# Changing a minibinder against a Cro/CI family regulator

The target is a Cro/CI family transcriptional regulator from an unclassified Schmittlotzvirus.

Target sequence: MKRKSTTTIDVMIGNNIRAVRKLRGMSQEKLAEGIGKTFQQVQKYEKATNRVSCSTMLVMCRVLNCEPADIIGHPDGESVDVAESFLTREAELRDRMQRAIKVLQDG

The site is largely helical and rich in charged and polar side chains, with an exposed phenylalanine among them. An 81-residue minibinder meets it through its first two helices.

Starting binder: SEEERRAKNQRAIDMVEQLIDSFENGLDLEAIEDNMDNLRYKAETDPLVAEYLALIKAAAGSIELVVKYLKELLAELKKRQ

Backbone model:
């Protein structure tokens, strides 16, 4: 069983929220609007001075178009570079979408 | 609604105050980046903010001028509150 201080895990979660938000080109104000919070509350989540409730996390993932694991990682000890993992998955999805678009255009 | 308008205007005030603080106290580049993004988003629907962002962009070579325009924007936002 892996045990980390809540401060360390909260900091990781906050950093991942900011990383995914920036990858989407989204301001804190826009994310806040989507989750029903203020941009200051988003700032606190990203700096880990406020914890994110599970319900807010689910809404946040919907607004950011990501999976909860992209933010919180996996519980079973896999080393988590969520920003790197997210970028790889995004590249694969983008490539598949481009291929699908080409098929529609050639047909 | 007028309540919704005032809340939106207050958030713009808060963004500008954080920017001024970031420039005057340690040049917190991460906070500057994030709050400039917040203000740019606001500018999409707020002509006063858009006008000042154009001035700030033109003055980007001078932190003194940038802070001056931020303070002028702050005064205008507070005046229309």
């Amino acid at each position: 069983m892996k045990r980390k201080s809540t401060t360390t895990i909260d900091v990781m979660i906050g950093n991942n929220i900011r990383a995914v938000r920036k990858l989407r080109g989204m301001s804190q104000e826009k994310l806040a609007e989507g989750i029903g919070k203020t941009f200051q509350q988003v700032q606190k989540y990203e700096k880990a001075t406020n914890r994110v409730s599970c319900s807010t996390m689910l809404v946040m993932c919907r607004v950011l178009n990501c999976e909860p694991a992209d933010i919180i990682g996996h519980p079973d000890g896999e080393s988590v570079d969520v920003a790197e993992s997210f970028l790889t998955r995004e590249a694969e999805l983008r490539d598949r979408m481009q291929r699908a678009i080409k098929v529609l255009q050639d047909g | 609604s007028e309540e919704e308008r005032r809340a939106k205007n207050q958030r713009a005030i808060d963004m500008v105050e954080q920017l001024i603080d970031s420039f005057e106290n340690g040049l917190d580049l991460e906070a500057i980046e994030d709050n400039m993004d917040n203000l740019r988003y606001k500018a999409e629907t707020d002509p006063l903010v858009a006008e000042y962002l154009a001035l700030i962009k033109a003055a980007a070579g001078s932190i003194e001028l940038v802070v001056k325009y931020l303070k002028e924007l702050l005064a205008e936002l507070k005046k229309r509150q």

Binder helix 1 lies against target E29, F39, Q40 and Q43, while helix 2 runs from the target's basic R18, R21 and K22 to its S27–E33 stretch. All structures and binding outcomes here are computed, not measured. Each step changes the best design so far, called the reference, and is compared with it.

## Step 1: M15L

Binder M15, in helix 1, rests against target E29 and F39. The predicted verdict on M15L is reduced binding, so methionine stays.

Leucine touches F39 but not E29, and binder R11 and D14 also lose contact with F39. In these surroundings, a shorter, branched side chain probably fits less well than flexible methionine.

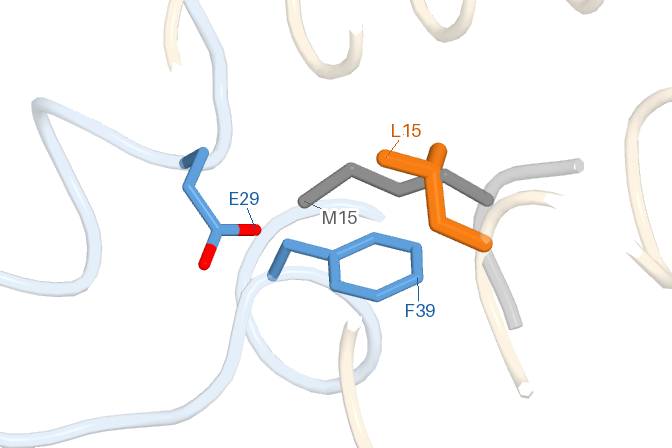
M15L beside target E29 and F39, with the old side chain gray, the new one orange and target residues blue. Each close-up shows one of several predicted models, with close polar atoms joined by dashes; the text counts only contacts that most of the models share.

## Step 2: M15A

The same methionine, lying on target E29 and F39, is cut back to alanine. In the presence of M15A, predicted binding appears greatly diminished, and the change is dropped.

The binder can no longer be placed reliably on the target. A lone methyl group, with no neighbouring change to compensate, may leave the surface around F39 poorly covered.

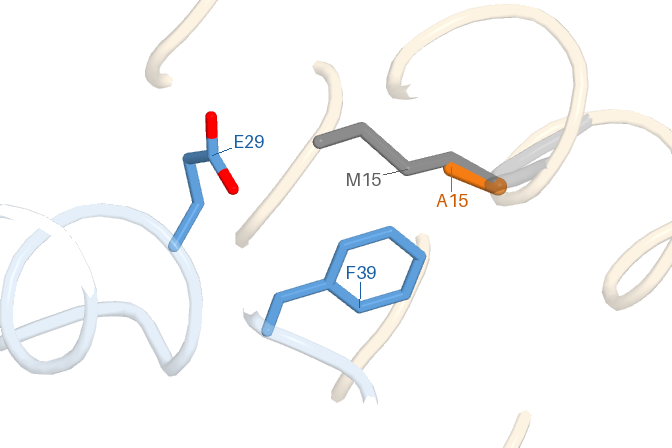
M15A laid onto the earlier design's pose, with target E29 and F39.

## Step 3: E30I

Binder E30, in helix 2, lies against target R18 and forms salt bridges with R18 and K47. If the binder is given E30I, it is expected to bind better. This design becomes the reference.

Isoleucine gives up the salt bridges but still touches R18, and binder R40 gains a hydrogen bond to the backbone of target D106. Nonpolar contact with arginine's long side chain may be worth more here than charge pairs that compete with water.

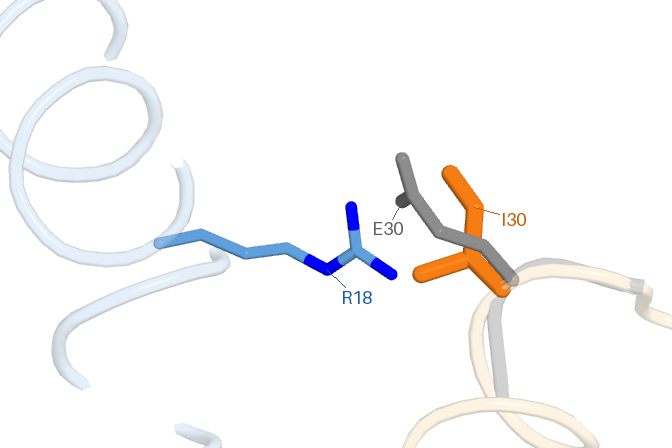
E30I beside target R18, with the old binder laid onto the new pose.

## Step 4: A31L

Binder A31, in helix 2, has no lasting contact with the target. The computed verdict on A31L is essentially unchanged binding, and the reference keeps alanine.

Leucine reaches target K47, while binder N35 loses its hydrogen bond to target Q43. The gain and loss may cancel.

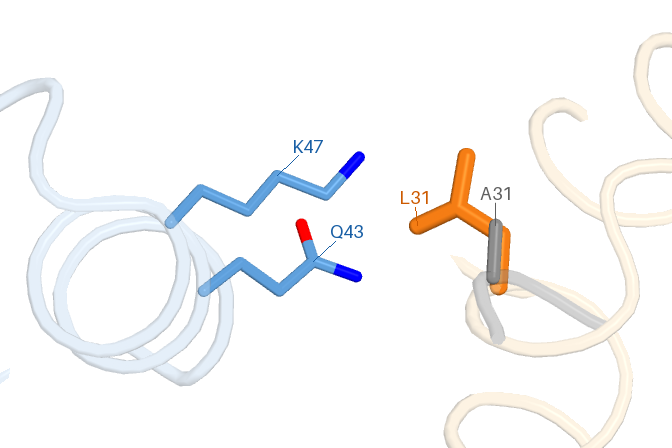
A31L with target Q43 and K47.

## Step 5: K42W

In the reference, binder K42 in helix 2 forms a salt bridge with target E29. With K42W present, modelled binding appears diminished, so the reference stands.

Tryptophan lies against E29 without pairing with its charge. Binder R11 loses target F39, and binder F23 and G26 lose target L104 and R96, respectively. Among its present neighbours, the large ring may be hard to accommodate.

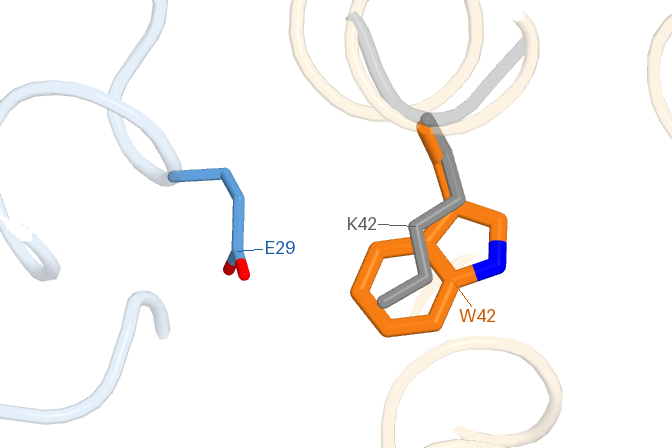
K42W with target E29.

## Step 6: E17K

Binder E17, in helix 1, does not steadily touch the target. Given E17K, the binder is predicted to bind about as before, and the change is not kept.

Lysine finds no partner either, which probably explains why reversing this charge matters so little.

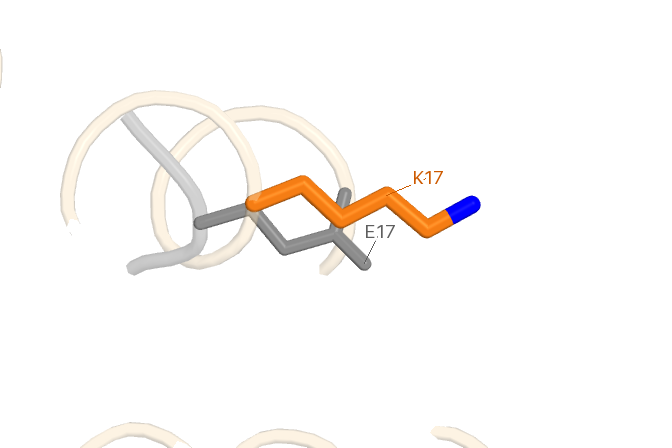
E17K, with no target residue near enough to draw.

## Step 7: D34Y

Binder D34, in helix 2, forms salt bridges with target R18 and R21 and both touches and hydrogen-bonds to Q28, although the like-charged target E46 is close. The predicted verdict on D34Y is sharply reduced binding. Aspartate stays.

No dependable complex emerges. Tyrosine removes the charge that suits the arginines and is probably too bulky for this position.

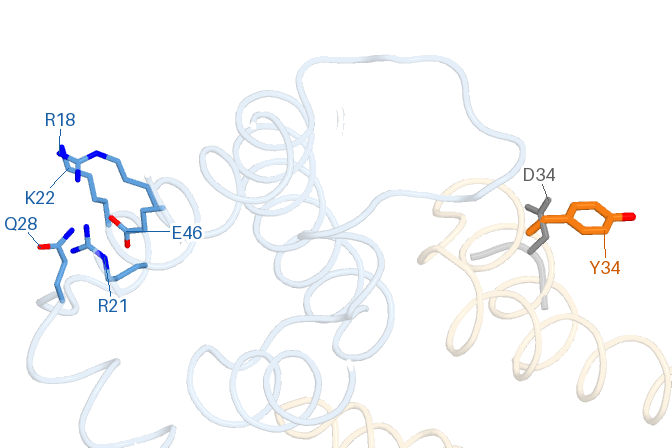
D34Y with target R18, R21, K22, Q28 and E46.

## Step 8: M15S, R40N and K42W

Binder M15 touches target E29 and F39. In helix 2, binder R40 hydrogen-bonds to the backbone of target D106 and touches G107, while binder K42 pairs with target E29. In the presence of M15S, R40N and K42W, predicted binding appears enhanced. All three join E30I in the reference.

The binder shifts on the target. Its S15 touches F39, its W42 covers E29 and F39 and hydrogen-bonds to E29, and its N40 has no steady partner. Binder R11 gains target T38, and binder D37 gains a salt bridge with target R21. Binder D14, F23 and G26 lose their contacts with target F39, L104 and R96, respectively.

K42W alone is unfavorable in step 5, so context seems to matter. Perhaps the small serine leaves room for tryptophan to take over methionine's packing role, but no single change can be credited.

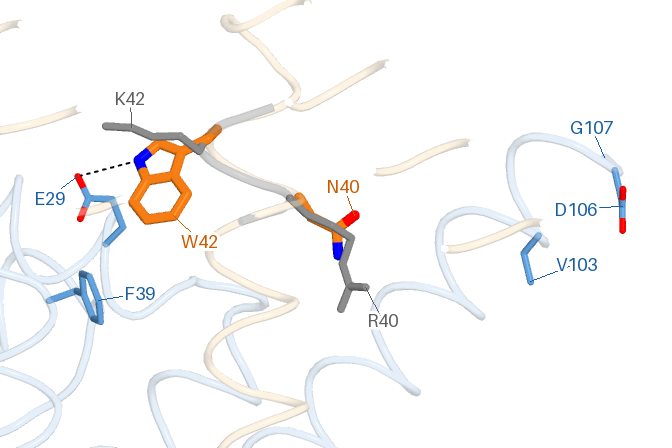
R40N and K42W with target E29, F39, V103, D106 and G107.

## Step 9: Q18F, E33Q and D34Y

Binder Q18, in helix 1, hydrogen-bonds to target Q43. In helix 2, binder E33 pairs with target R18 and K22, and binder D34 with R18 and R21. If the binder receives Q18F, E33Q and D34Y, it is expected to bind far worse. None is kept.

The model yields no trustworthy placement. Losing both acids beside the basic patch is a plausible cause, but D34Y is already very damaging alone, so the other changes cannot be judged.

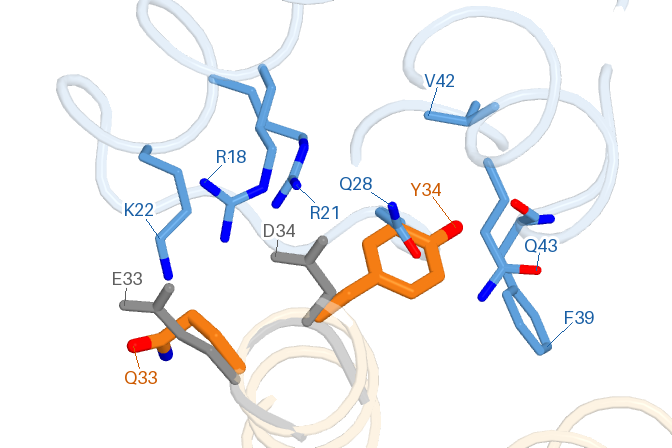
D34Y and E33Q laid onto the earlier design's pose, with target residues including R18, R21, K22 and Q28.

## Step 10: W42M

Binder W42 covers target E29 and F39 and hydrogen-bonds to E29. The computed verdict on W42M is greatly reduced binding, so tryptophan remains.

Methionine touches both residues but lacks the hydrogen bond, and binder R11 loses target T38. New contacts from binder F23 and M36 to target L104, and from binder L29 to target A100, do not compensate. With serine at 15, the broad indole ring seems important for filling this part of the interface.

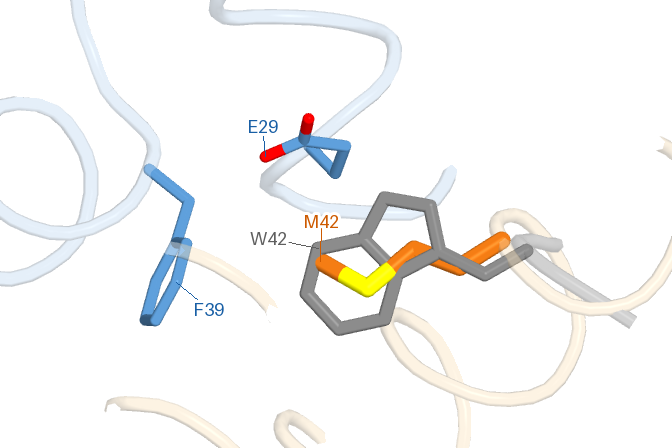
W42M beside target E29 and F39, with the old binder laid onto the new pose.

## Step 11: S15V

Binder S15 sits against target F39. With S15V present, predicted binding appears strongly diminished, and serine stays.

Valine still touches F39. Binder D14 regains F39, and binder N35 and N38 hydrogen-bond to target Q43 and Q28, respectively, while binder R11 loses target T38. These contacts do not explain so large a drop. Valine's branching might crowd binder W42.

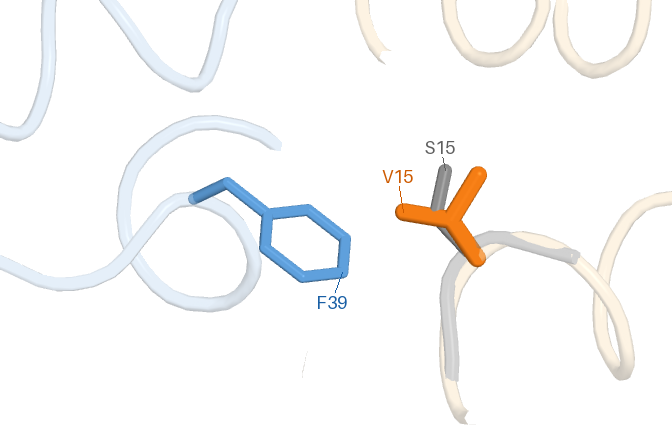
S15V with target F39.

## Step 12: K57E

Binder K57 lies in helix 3 and has no regular target partner. Given K57E, the binder is predicted to bind better, and the change enters the reference.

Glutamate makes no steady contact either, so contacts offer no explanation. A more negative binder might suit the target's basic patch at long range.

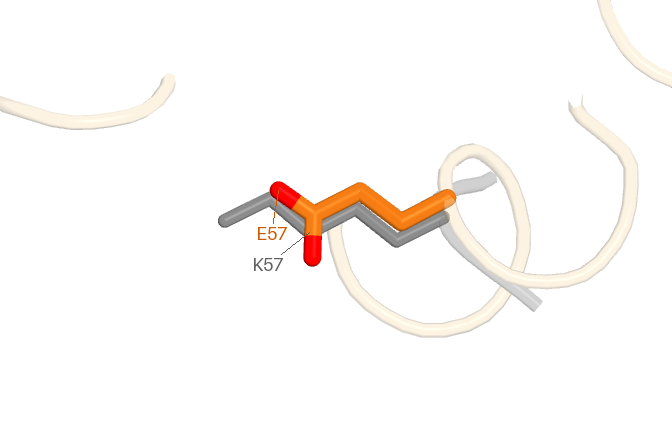
K57E, with no target residue near enough to draw.

## Step 13: E33R

Binder E33 forms salt bridges with target R18 and K22 and lies along K22. The predicted verdict on E33R is much weaker binding, and the change is discarded.

The binder's position becomes uncertain. Arginine puts a positive charge beside positive target residues, probably turning attraction into repulsion.

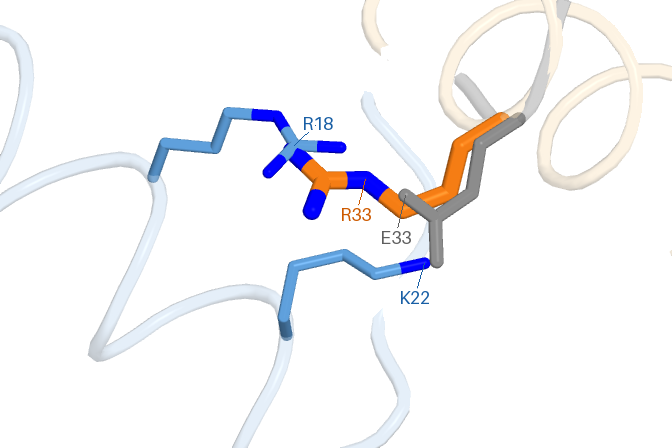
E33R laid onto the earlier design's pose, with target R18 and K22.

## Step 14: Q18E, E33N and D34K

Binder Q18 hydrogen-bonds to target Q43, while binder E33 and D34 together engage target R18, R21 and K22. In the presence of Q18E, E33N and D34K, modelled binding appears severely diminished. The reference is unchanged.

No convincing bound arrangement is found. Neutralizing one acid and reversing the other probably spoils the charge match, although the three effects cannot be separated.

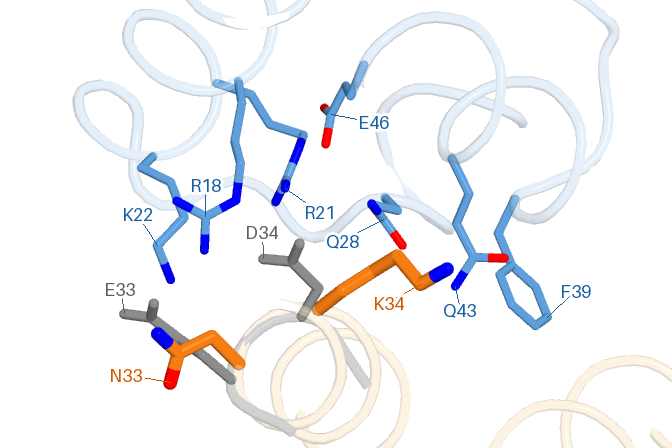
E33N and D34K laid onto the earlier design's pose, with target residues including R18, R21, K22 and Q28.

## Step 15: Y41K

Binder Y41, in helix 2, lies across target E29, K30 and E33 and hydrogen-bonds to the last of these. If given Y41K, the binder is expected to bind far worse, so tyrosine stays.

The complex cannot be modelled with confidence. Lysine could in principle pair with the target's glutamates, so the result suggests that the ring's flat surface and hydroxyl matter more here than charge.

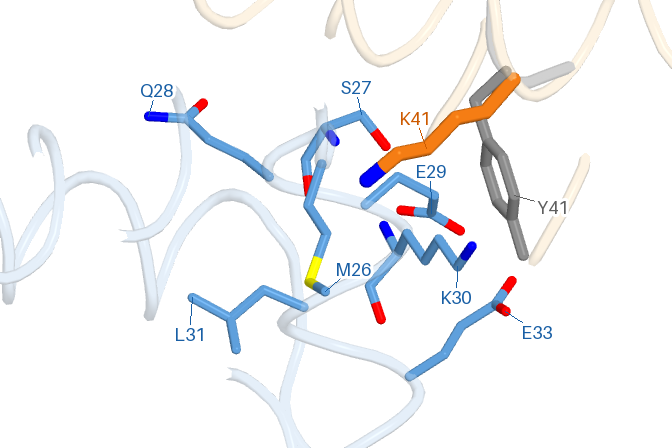
Y41K laid onto the earlier design's pose, with target residues including E29, K30 and E33.

## Step 16: S15V, L29E and A50K

Binder S15 touches target F39, whereas binder L29 in helix 2 and A50 in helix 3 have no steady partners. The computed verdict on S15V, L29E and A50K is reduced binding, and none is adopted.

Valine keeps the F39 contact, and neither new charge engages the target. Binder N35 and N38 gain hydrogen bonds to target Q43 and Q28, and binder Y41 reaches target S27. These gains do not explain the decline, though step 11 makes valine the likeliest cause.

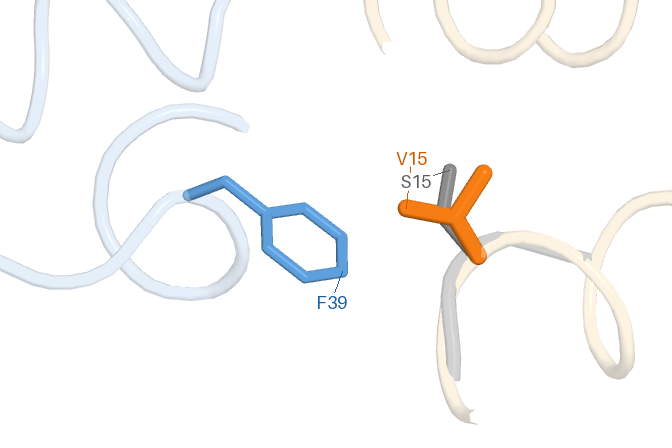
S15V beside target F39.

## What this target wants from a binder

The best design is the reference from step 12, carrying M15S, E30I, R40N, K42W and K57E. It is predicted to bind far better than the start, with a confidently modelled interface.

Final binder: SEEERRAKNQRAIDSVEQLIDSFENGLDLIAIEDNMDNLNYWAETDPLVAEYLALIEAAAGSIELVVKYLKELLAELKKRQ

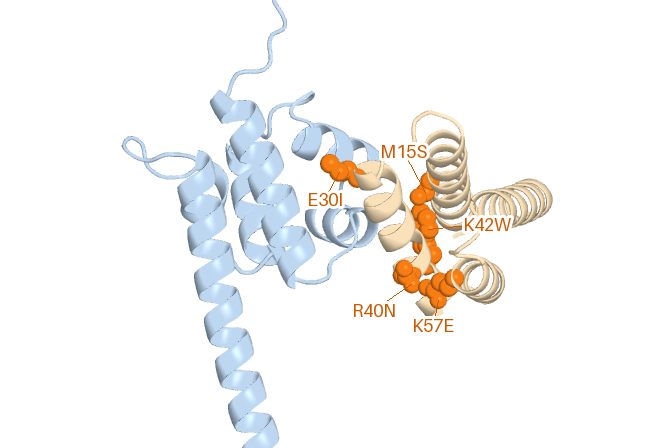
The whole final complex, with the target pale blue, the binder pale orange and side chains that differ from the start as orange spheres.

The predictions favor an acidic face on helix 2, with binder E33, D34 and D37 opposite target R18, R21 and K22, and nonpolar I30 against R18. They also favor aromatic rings farther along: binder Y41 over target E29, K30 and E33, and binder W42 over target E29 and F39, accompanied by a small serine at 15. Glutamate at binder position 57 is favored without any steady contact.

Binder R11 pairs with target E29, while binder D14, Q18 and N38 hydrogen-bond to target Q40, Q43 and the Q28–E29 backbone, respectively. Like D37, these are never changed alone, so their preferences remain open.

The predictions argue against a positive charge at binder position 33, giving up aspartate at 34, trading the rings at 41 and 42 for flexible chains in this design, and placing branched side chains at 15.